Scientist: The target is a deazaflavin-dependent nitroreductase from Chloroflexota, and the binder is a nanobody. Every structure and every binding outcome we discuss is a computer prediction, not a laboratory measurement.
Target sequence: MWFNTITIWLLHSPLHGMFSGNTMVVSFTGRKSGKTYRVPVGYLRVGVTLLTVSFKRRTWWRNLRGGAPVTLRLQGKDVTAQAEVVEDEQGVVEGLKDFIGENPQARRIFGVRLGADGQLESESLQRAARDRVIVHTTMK
Starting nanobody, the first reference: QVQLQESGGGLVQPGGSLRLSCAASGTILGKFAAGWYRQAPGKERELVASILRYGSTNYAESVEGRFTISRDNVKNTLYLQMNSLKPEDTAMYYCRDLTTGSWGQGTQVTVSS

This is the structural model for those sequences.
């Protein structure tokens, strides 16, 4: 299995053109190195807050643990924001529900099935959450 | 035009609790993203907690486990339940509509012996 974030996976899919307008570059300072890192990520925009889903095994988001200032290159503009990370399984479950609620096509990308009642199926949702974190970036 | 009015601040002893409220007009907080920020003297305003349209919450590490954000869609009101308060929580607390970026006027919370 590829170690790509869901965002990077979307960019490499045959349908990347439908999602390429929802890519930003997150710039942040590495906590161990002190260097600036720039990471291209997809996002879902909810007003002044942007959600990015990442696999837990990726390392970039660990620099944002506990909160961190970031600069976003967002649709041709640089904006400052505060990043926060949701790591706990239940918190990630809720964040995936928000992401899918705003962008239903993401359900299949996360591997979340629909139950017979049309609701997100709990087991597949929990399985998707176990391997992921959600990064919130909120514009200042 | 969105208007936000915070209430519930005050003076409380360390270890105490307060519940902040933010009443909204010109928007429906229950359908949009909203959050609480705080600003201590001499510091930048920081996000404390947020809640998104479908219920996802996020908390600053310094308050996680002690503070709970919630909303009442019928009353169009955002809440922050603050438990186990510490002197470090002393700040002006602001409500923000995260969809529009609009701010409330703020309510002072002071945690002191």
């Amino acid at each position: 299995m590829w170690f790509n974030t869901i965002t990077i996976w979307l960019l490499h899919s045959p349908l990347h053109g439908m999602f390429s307008g929802n890519t930003m570059v997150v710039s942040f300072t590495g906590r161990k190195s002190g260097k600036t890192y720039r990471v291209p990520v997809g996002y879902l925009r909810v007003g002044v807050t942007l959600l990015t889903v990442s696999f837990k095994r990726r390392t970039w988001w660990r620099n944002l643990r506990g909160g961190a200032p970031v600069t976003l290159r967002l649709q041709g503009k640089d904006v400052t924001a505060q990043a926060e990370v949701v790591e706990d399984e239940q918190g990630v479950v809720e964040g995936l529900k928000d992401f899918i609620g705003e962008n239903p096509q993401a359900r299949r990308i996360f591997g979340v099935r629909l139950g017979a009642d049309g609701q997100l199926e709990s087991e597949s949702l929990q399985r998707a959450a176990r391997d992921r974190v959600i990064v919130h970036t909120t514009m200042k | 035009q969105v208007q936000l009015q915070e209430s519930g601040g005050g003076l409380v002893q360390p270890g105490g609790s307060l519940r902040l409220s933010c009443a909204a007009s010109g928007t429906i907080l229950g359908k949009f993203a909203a959050g609480w920020y705080r600003q201590a003297p001499g510091k930048e305003r920081e996000l404390v907690a947020s809640i998104l349209r479908y219920g996802s919450t996020n908390y600053a590490e310094s308050v996680e486990g002690r503070f709970t954000i919630s909303r009442d869609n019928v009353k169009n009101t955002l809440y922050l339940q603050m438990n186990s308060l510490k002197p470090e929580d002393t700040a002006m607390y602001y409500c923000r509509d995260l969809t529009t970026g609009s701010w409330g006027q703020g309510t002072q919370v002071t945690v002191s012996s």

Scientist: Counting residues straight along each chain, take the mutant Gly55Asn, in the binder's CDR2 loop. Tighter, looser or same binding?

Colleague: Same, as far as the prediction can tell, so the starting design stays the reference. Gly55 only grazes the target's Asp98, on a helix. Asn55 adds a polar side chain but still makes only light contact, now with the target's Glu94 and Asp98. The likely reason is that the side chain engages too little of the surface to matter.

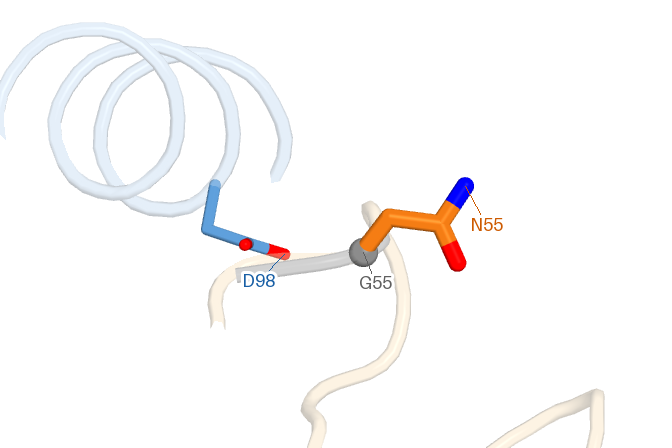
Close-up of Gly55Asn beside the target's Asp98, with the old side chain in gray, the new one in orange and the target's residues in blue. Dashes in these pictures mark polar contacts in a single prediction; the text follows the consensus of the predictions, so the two can differ.

Scientist: Next is Leu52Ser, also in CDR2. Is binding preserved in this mutant?

Colleague: No, it's predicted to be reduced, and the reference is unchanged. In the reference, Leu52 rests against the target's Leu51 and His136, both on strands. The mutant's model isn't reliable enough to show what Ser52 touches. Serine is smaller and polar, so it probably can't replace the greasy contact that leucine makes there.

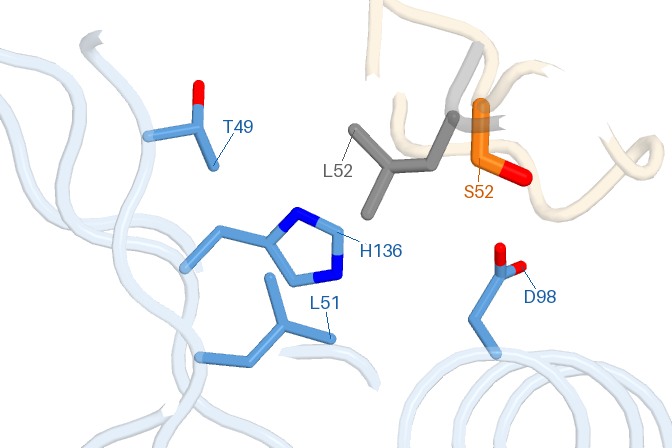
Close-up of Leu52Ser, with the variant laid onto the earlier design's pose, near the target's Thr49, Leu51, Asp98 and His136.

Scientist: Now a triple mutant, Ser50Asp + Tyr54Trp + Gly101Leu. The first two changes are in CDR2 and the third is in CDR3. Keep or toss, binding-wise?

Colleague: Toss; modelled binding worsens. Tyr54 is the busiest of these residues in the reference. Its backbone hydrogen-bonds to the target's Asp98, its side chain hydrogen-bonds to the backbone of the target's Gly101, and it also lies against both residues. Ser50 and the binder's own Gly101 make only slight contact, with the target's His136 and Val48 respectively. No trustworthy contacts can be read for the new residues. One plausible problem is Asp50, which brings negative charge to a surface already rich in acids, but the changes came together and the blame can't be divided.

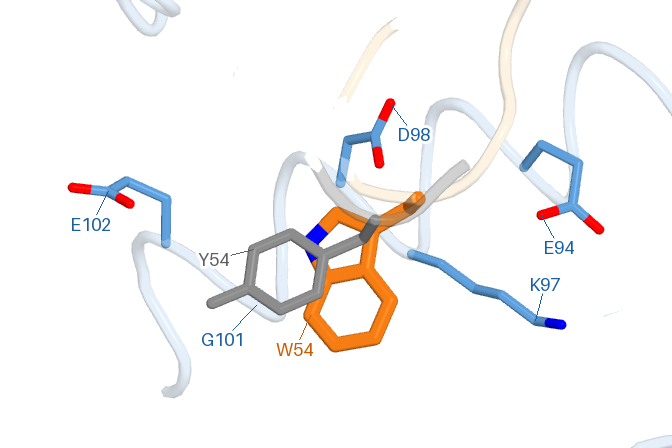
Close-up of Tyr54Trp near the target's Glu94, Lys97, Asp98, Gly101 and Glu102.

Scientist: Another triple: Ser56Ile + Asn58Lys in CDR2, with Leu98Pro in CDR3. Tighter, looser or same?

Colleague: Looser, according to the prediction, so the starting design remains the reference. There, Ser56 sits against the target's Glu94 and Asp98 and makes a backbone hydrogen bond to Asp98. Asn58 lies on the target's Glu84 and His136. Leu98 packs against the target's Val48, in a loop, and pairs with it backbone to backbone. The mutant's interface is too uncertain to say what replaces all this. Proline restricts the backbone, which may disturb the pairing at Val48, though the other two changes could matter as much.

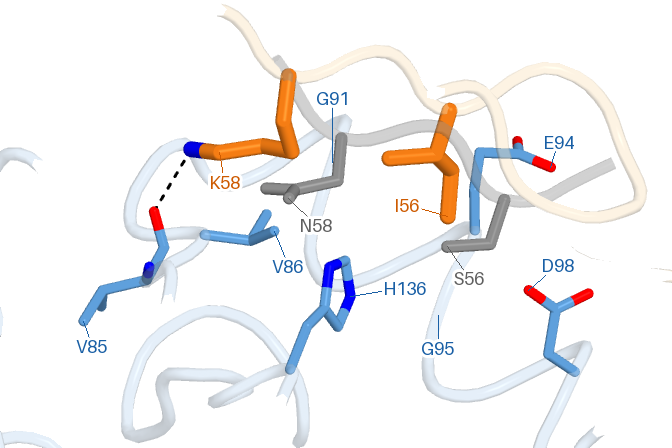
Close-up of Ser56Ile and Asn58Lys near the target's Val85, Val86, Gly91, Glu94, Gly95, Asp98 and His136.

Scientist: What about Tyr54Asn + Arg96His, one change in CDR2 and one in CDR3? Is binding preserved?

Colleague: No, the computed binding is reduced. Tyr54 has the contacts with the target's Asp98 and Gly101 that I described, while the side chain of Arg96 hydrogen-bonds to the backbone of the target's Met139, on a strand. Neither replacement has a dependable modelled position. Asparagine and histidine are both shorter than what they replace, so a loss of reach is a fair guess, but the pair can't tell us which change costs more.

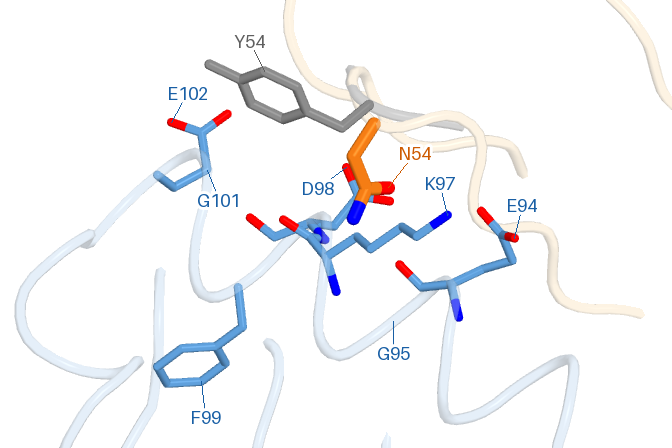
Close-up of Tyr54Asn, with the variant laid onto the earlier design's pose, near the target's Glu94, Gly95, Lys97, Asp98, Phe99, Gly101 and Glu102.

Scientist: Then Tyr54Arg alone. Keep or toss?

Colleague: Toss; binding is predicted to worsen, and this time position 54 is tested by itself. On paper, a positive charge near the target's Asp98 looks attractive. The model gives no settled placement for Arg54, though, so the contacts don't explain the loss. What can be said is that, in this reference, arginine is no substitute for the tyrosine.

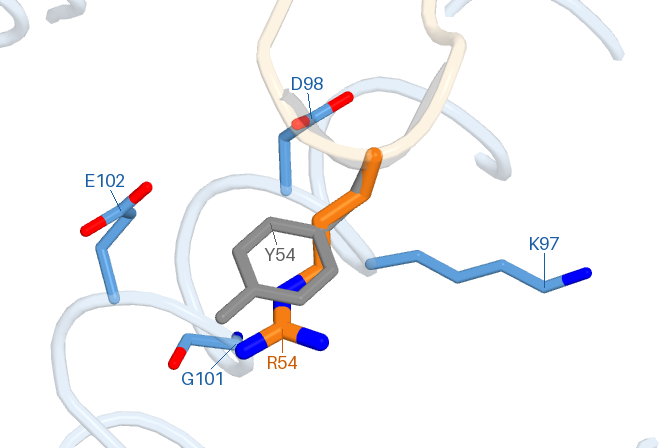
Close-up of Tyr54Arg, with the variant laid onto the earlier design's pose, near the target's Lys97, Asp98, Gly101 and Glu102.

Scientist: Next, Asn58Asp + Leu98Arg + Gly101Ser, the first in CDR2 and the others in CDR3. Tighter, looser or same?

Colleague: Looser, by the prediction, so we're still on the starting design. Asn58 lies against the target's Glu84 and His136, Leu98 holds Val48, and the binder's Gly101 just brushes Val48. The new contacts can't be read with any confidence. Asp58 would put a negative charge close to the target's Glu84, and like charges repel, so that is a reasonable suspect. It remains only a suspect, because the changes weren't separated.

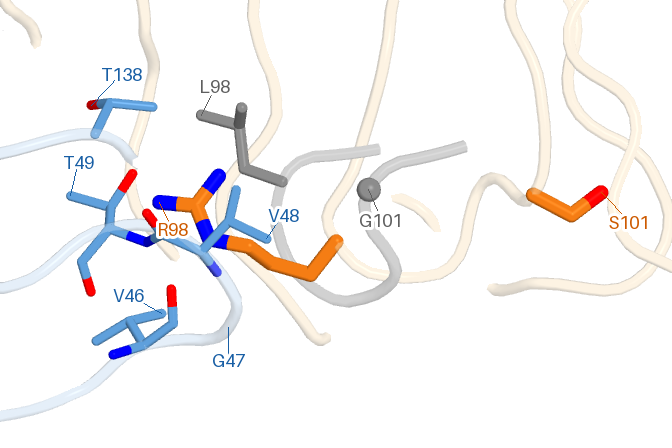
Close-up of Leu98Arg and Gly101Ser, with the variant laid onto the earlier design's pose, near the target's Val46, Gly47, Val48, Thr49 and Thr138.

Scientist: The same two regions again: Asn58Thr in CDR2 + Leu98Lys in CDR3. Is binding preserved in this mutant?

Colleague: Preserved and, in the prediction, greatly improved. This double mutant becomes the reference. Thr58 hydrogen-bonds to the target's Glu84, where Asn58 had only packed. Lys98 gives up leucine's contacts with Val48, but it forms a salt bridge with Glu84, lies on Thr138 and makes a backbone hydrogen bond to Thr49. The whole binder also shifts: Phe32 in CDR1 now packs on the target's Val46, Thr49 and Leu51, while Tyr54 no longer packs on Asp98. Lysine's positive charge beside an acidic residue probably helps, but the two changes can't be credited separately.

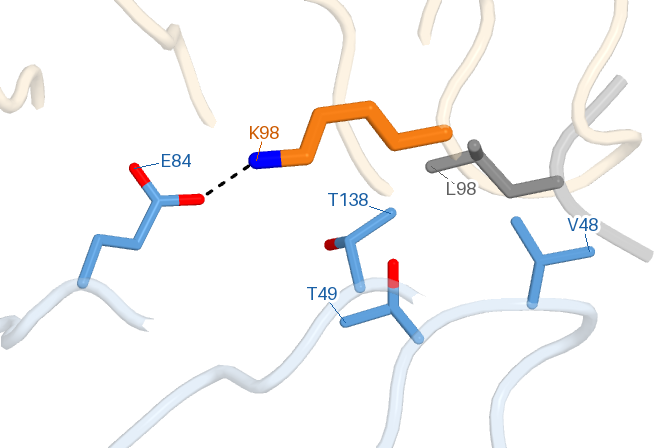
Close-up of Leu98Lys near the target's Val48, Thr49, Glu84 and Thr138.

Scientist: From that reference, take Gly101Val in CDR3. Keep or toss?

Colleague: Toss; modelled binding is far worse. The binder's Gly101 makes only light contact with the target's Val48, so little is lost directly. The mutant has no reliable pose to inspect. Valine is bulkier than glycine, and there may simply be no room for it here.

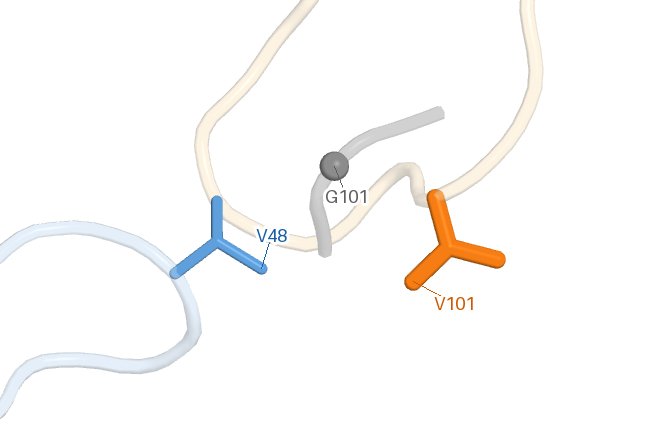
Close-up of Gly101Val, with the variant laid onto the earlier design's pose, near the target's Val48.

Scientist: Back to CDR2, with Leu52Phe. Tighter, looser or same?

Colleague: Tighter, the prediction says, and Phe52 is carried forward into the reference. Leu52 had been packing on the target's Val86 and His136. Phe52 keeps both and also covers part of Glu84. Elsewhere, the framework residue Leu47 stops packing on the target's Gln82. The larger aromatic side chain likely gains more from burying greasy surface than that small loss costs.

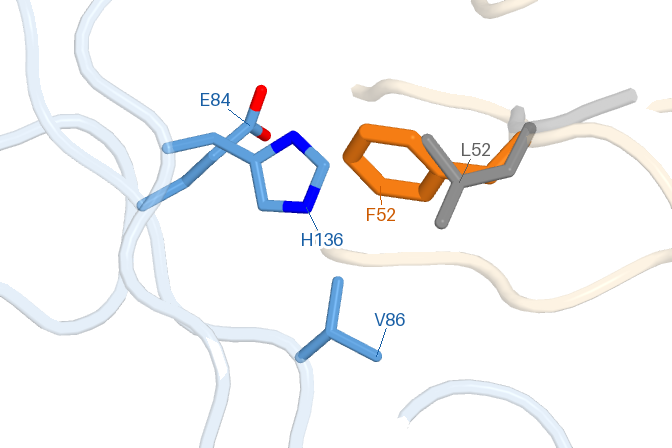
Close-up of Leu52Phe near the target's Glu84, Val86 and His136.

Scientist: Thr58Leu, a little further along CDR2. Is binding preserved?

Colleague: No, it's predicted to be reduced, so Thr58 stays. Leu58 packs on the target's Glu84, Val85 and Val86, and Leu47 regains its contact with Gln82. What disappears is threonine's hydrogen bond to Glu84. Leucine can't make that bond, and the added packing apparently doesn't compensate.

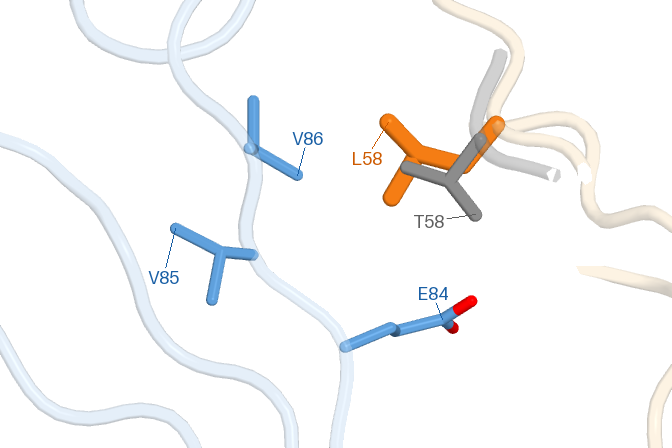
Close-up of Thr58Leu near the target's Glu84, Val85 and Val86.

Scientist: Now Phe32Met + Tyr54Ala + Thr99Ser, one change in each CDR. Keep or toss?

Colleague: Keep; computed binding improves, and all three changes join the reference. The contacts don't make this obvious. Met32 still packs on the target's Val46 and Thr49 but loses Leu51 and His136. Ser99 keeps its backbone pairing with Val48 and drops the packing on Val46. Ala54 touches Gln90 instead of Glu94, while the neighboring Arg53 now packs on Glu94. Perhaps the smaller alanine leaves space for that arginine, but nothing here isolates any one change.

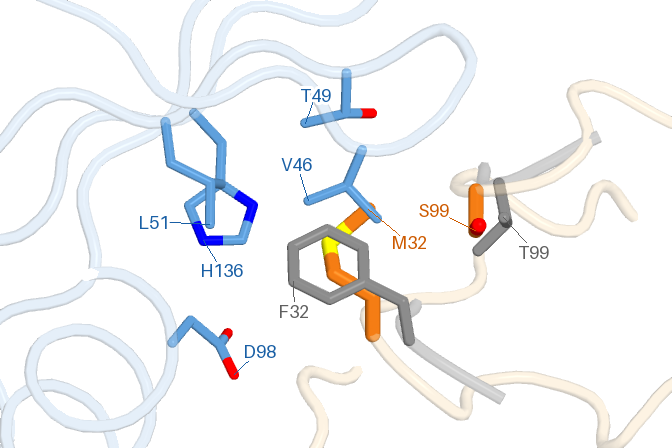
Close-up of Phe32Met and Thr99Ser near the target's Val46, Thr49, Leu51, Asp98 and His136.

Scientist: Thr58Asn puts the original residue back at 58. Tighter, looser or same?

Colleague: About the same, in the model, so the reference keeps Thr58. Asn58 also hydrogen-bonds to the target's Glu84. That shared bond probably explains why the two polar residues are interchangeable here.

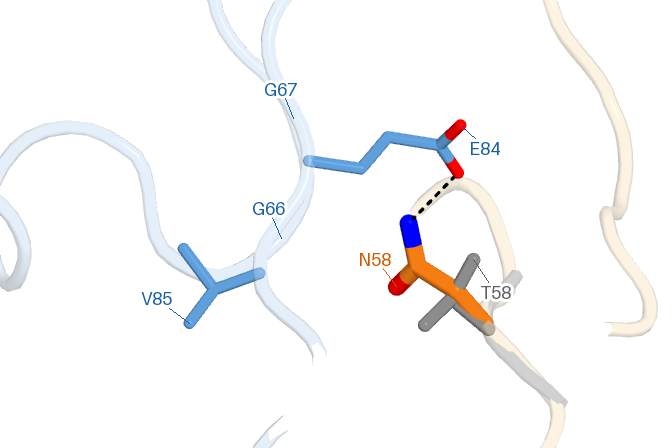
Close-up of Thr58Asn near the target's Gly66, Gly67, Glu84 and Val85.

Scientist: And Phe52Tyr, which adds just a hydroxyl group to the ring? Is binding preserved?

Colleague: No, it's predicted to be far weaker. The binder settles in a different pose, where Tyr52 hydrogen-bonds to the target's Asp98 and to the backbone of Lys97, and packs on Asp98, Gly101 and Glu102. The contacts of Phe52 with Glu84, Val86 and His136 are gone. The hydroxyl's polarity may suit that greasy spot poorly. The new hydrogen bonds look good in isolation, yet they don't rescue the mutant.

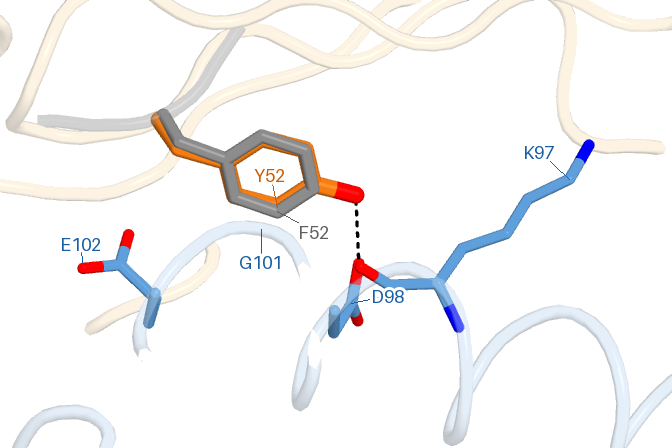
Close-up of Phe52Tyr, with the old binder laid onto the new pose, near the target's Lys97, Asp98, Gly101 and Glu102.

Scientist: Consider Ala54Val + Ser56Gly in CDR2, with Ser99Gly in CDR3. Keep or toss?

Colleague: Toss; modelled binding is far worse, and the reference stands. In it, Ala54 packs on the target's Gln90, the side chain of Ser56 hydrogen-bonds to Asp88, and Ser99 pairs with Val48 through the backbone. The mutant's contacts can't be trusted. Gly56 has no side chain with which to make the Asp88 bond, which probably hurts, but the other changes may contribute.

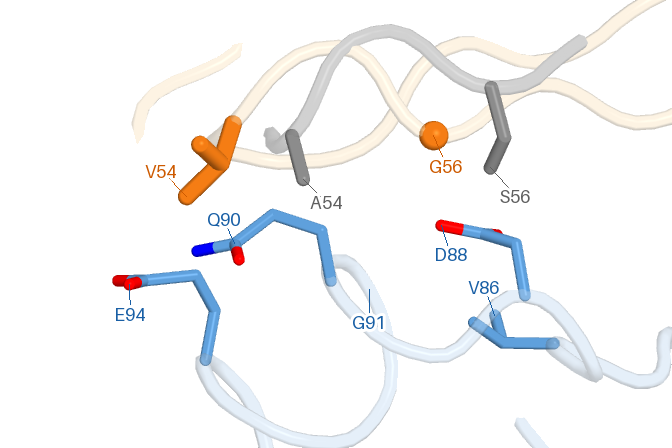
Close-up of Ala54Val and Ser56Gly near the target's Val86, Asp88, Gln90, Gly91 and Glu94.

Scientist: So which design is the overall best?

Colleague: The reference carrying Phe32Met, Leu52Phe, Tyr54Ala, Asn58Thr, Leu98Lys and Thr99Ser. It is predicted to bind far better than the start, with a confidently modelled interface. Whether it really binds is unknown.
Final nanobody: QVQLQESGGGLVQPGGSLRLSCAASGTILGKMAAGWYRQAPGKERELVASIFRAGSTTYAESVEGRFTISRDNVKNTLYLQMNSLKPEDTAMYYCRDKSTGSWGQGTQVTVSS

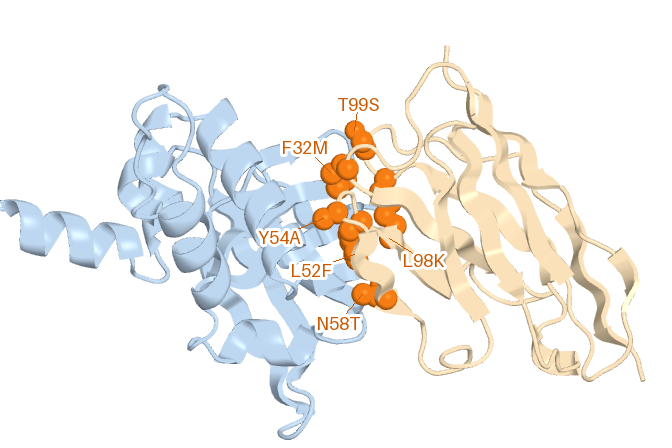
The whole final complex, with the target in pale blue, the binder in pale orange and the side chains that differ from the start as orange spheres.

Scientist: What does this target want from a binder, then?

Colleague: The predictions favor a greasy center ringed by polar and positive groups. Position 52 wants a large, nonpolar side chain against Val86 and His136: phenylalanine beats leucine, while serine and tyrosine both lose. Position 58 wants a small polar residue that can hydrogen-bond to Glu84. Threonine and asparagine serve equally well and leucine does worse; aspartate and lysine appeared only in losing combinations.

At 98, lysine is favored for its salt bridge with Glu84, though it arrived together with Thr58. Arginine and proline there failed only in company, so they aren't ruled out. Arg53 bridges the target's Glu94 and Asp98, and Arg96 reaches the backbone of Met139. Both are worth keeping, although Arg53 was never varied and Arg96 was changed only alongside Tyr54. Ser50 and Ser56 offer hydrogen bonds to Glu84 and Asp88, and Ser99 pairs with Val48 through its backbone.

Position 54 depends on context: arginine lost to tyrosine in the starting pose, and alanine came in with a favorable trio after the binder had shifted. As for what to avoid, keep polar groups away from 52 and leave 101 as glycine, since valine alone was very costly. Be wary, too, of adding negative charge near the target's acidic residues. That last point is chemical inference, because both aspartate changes came with others.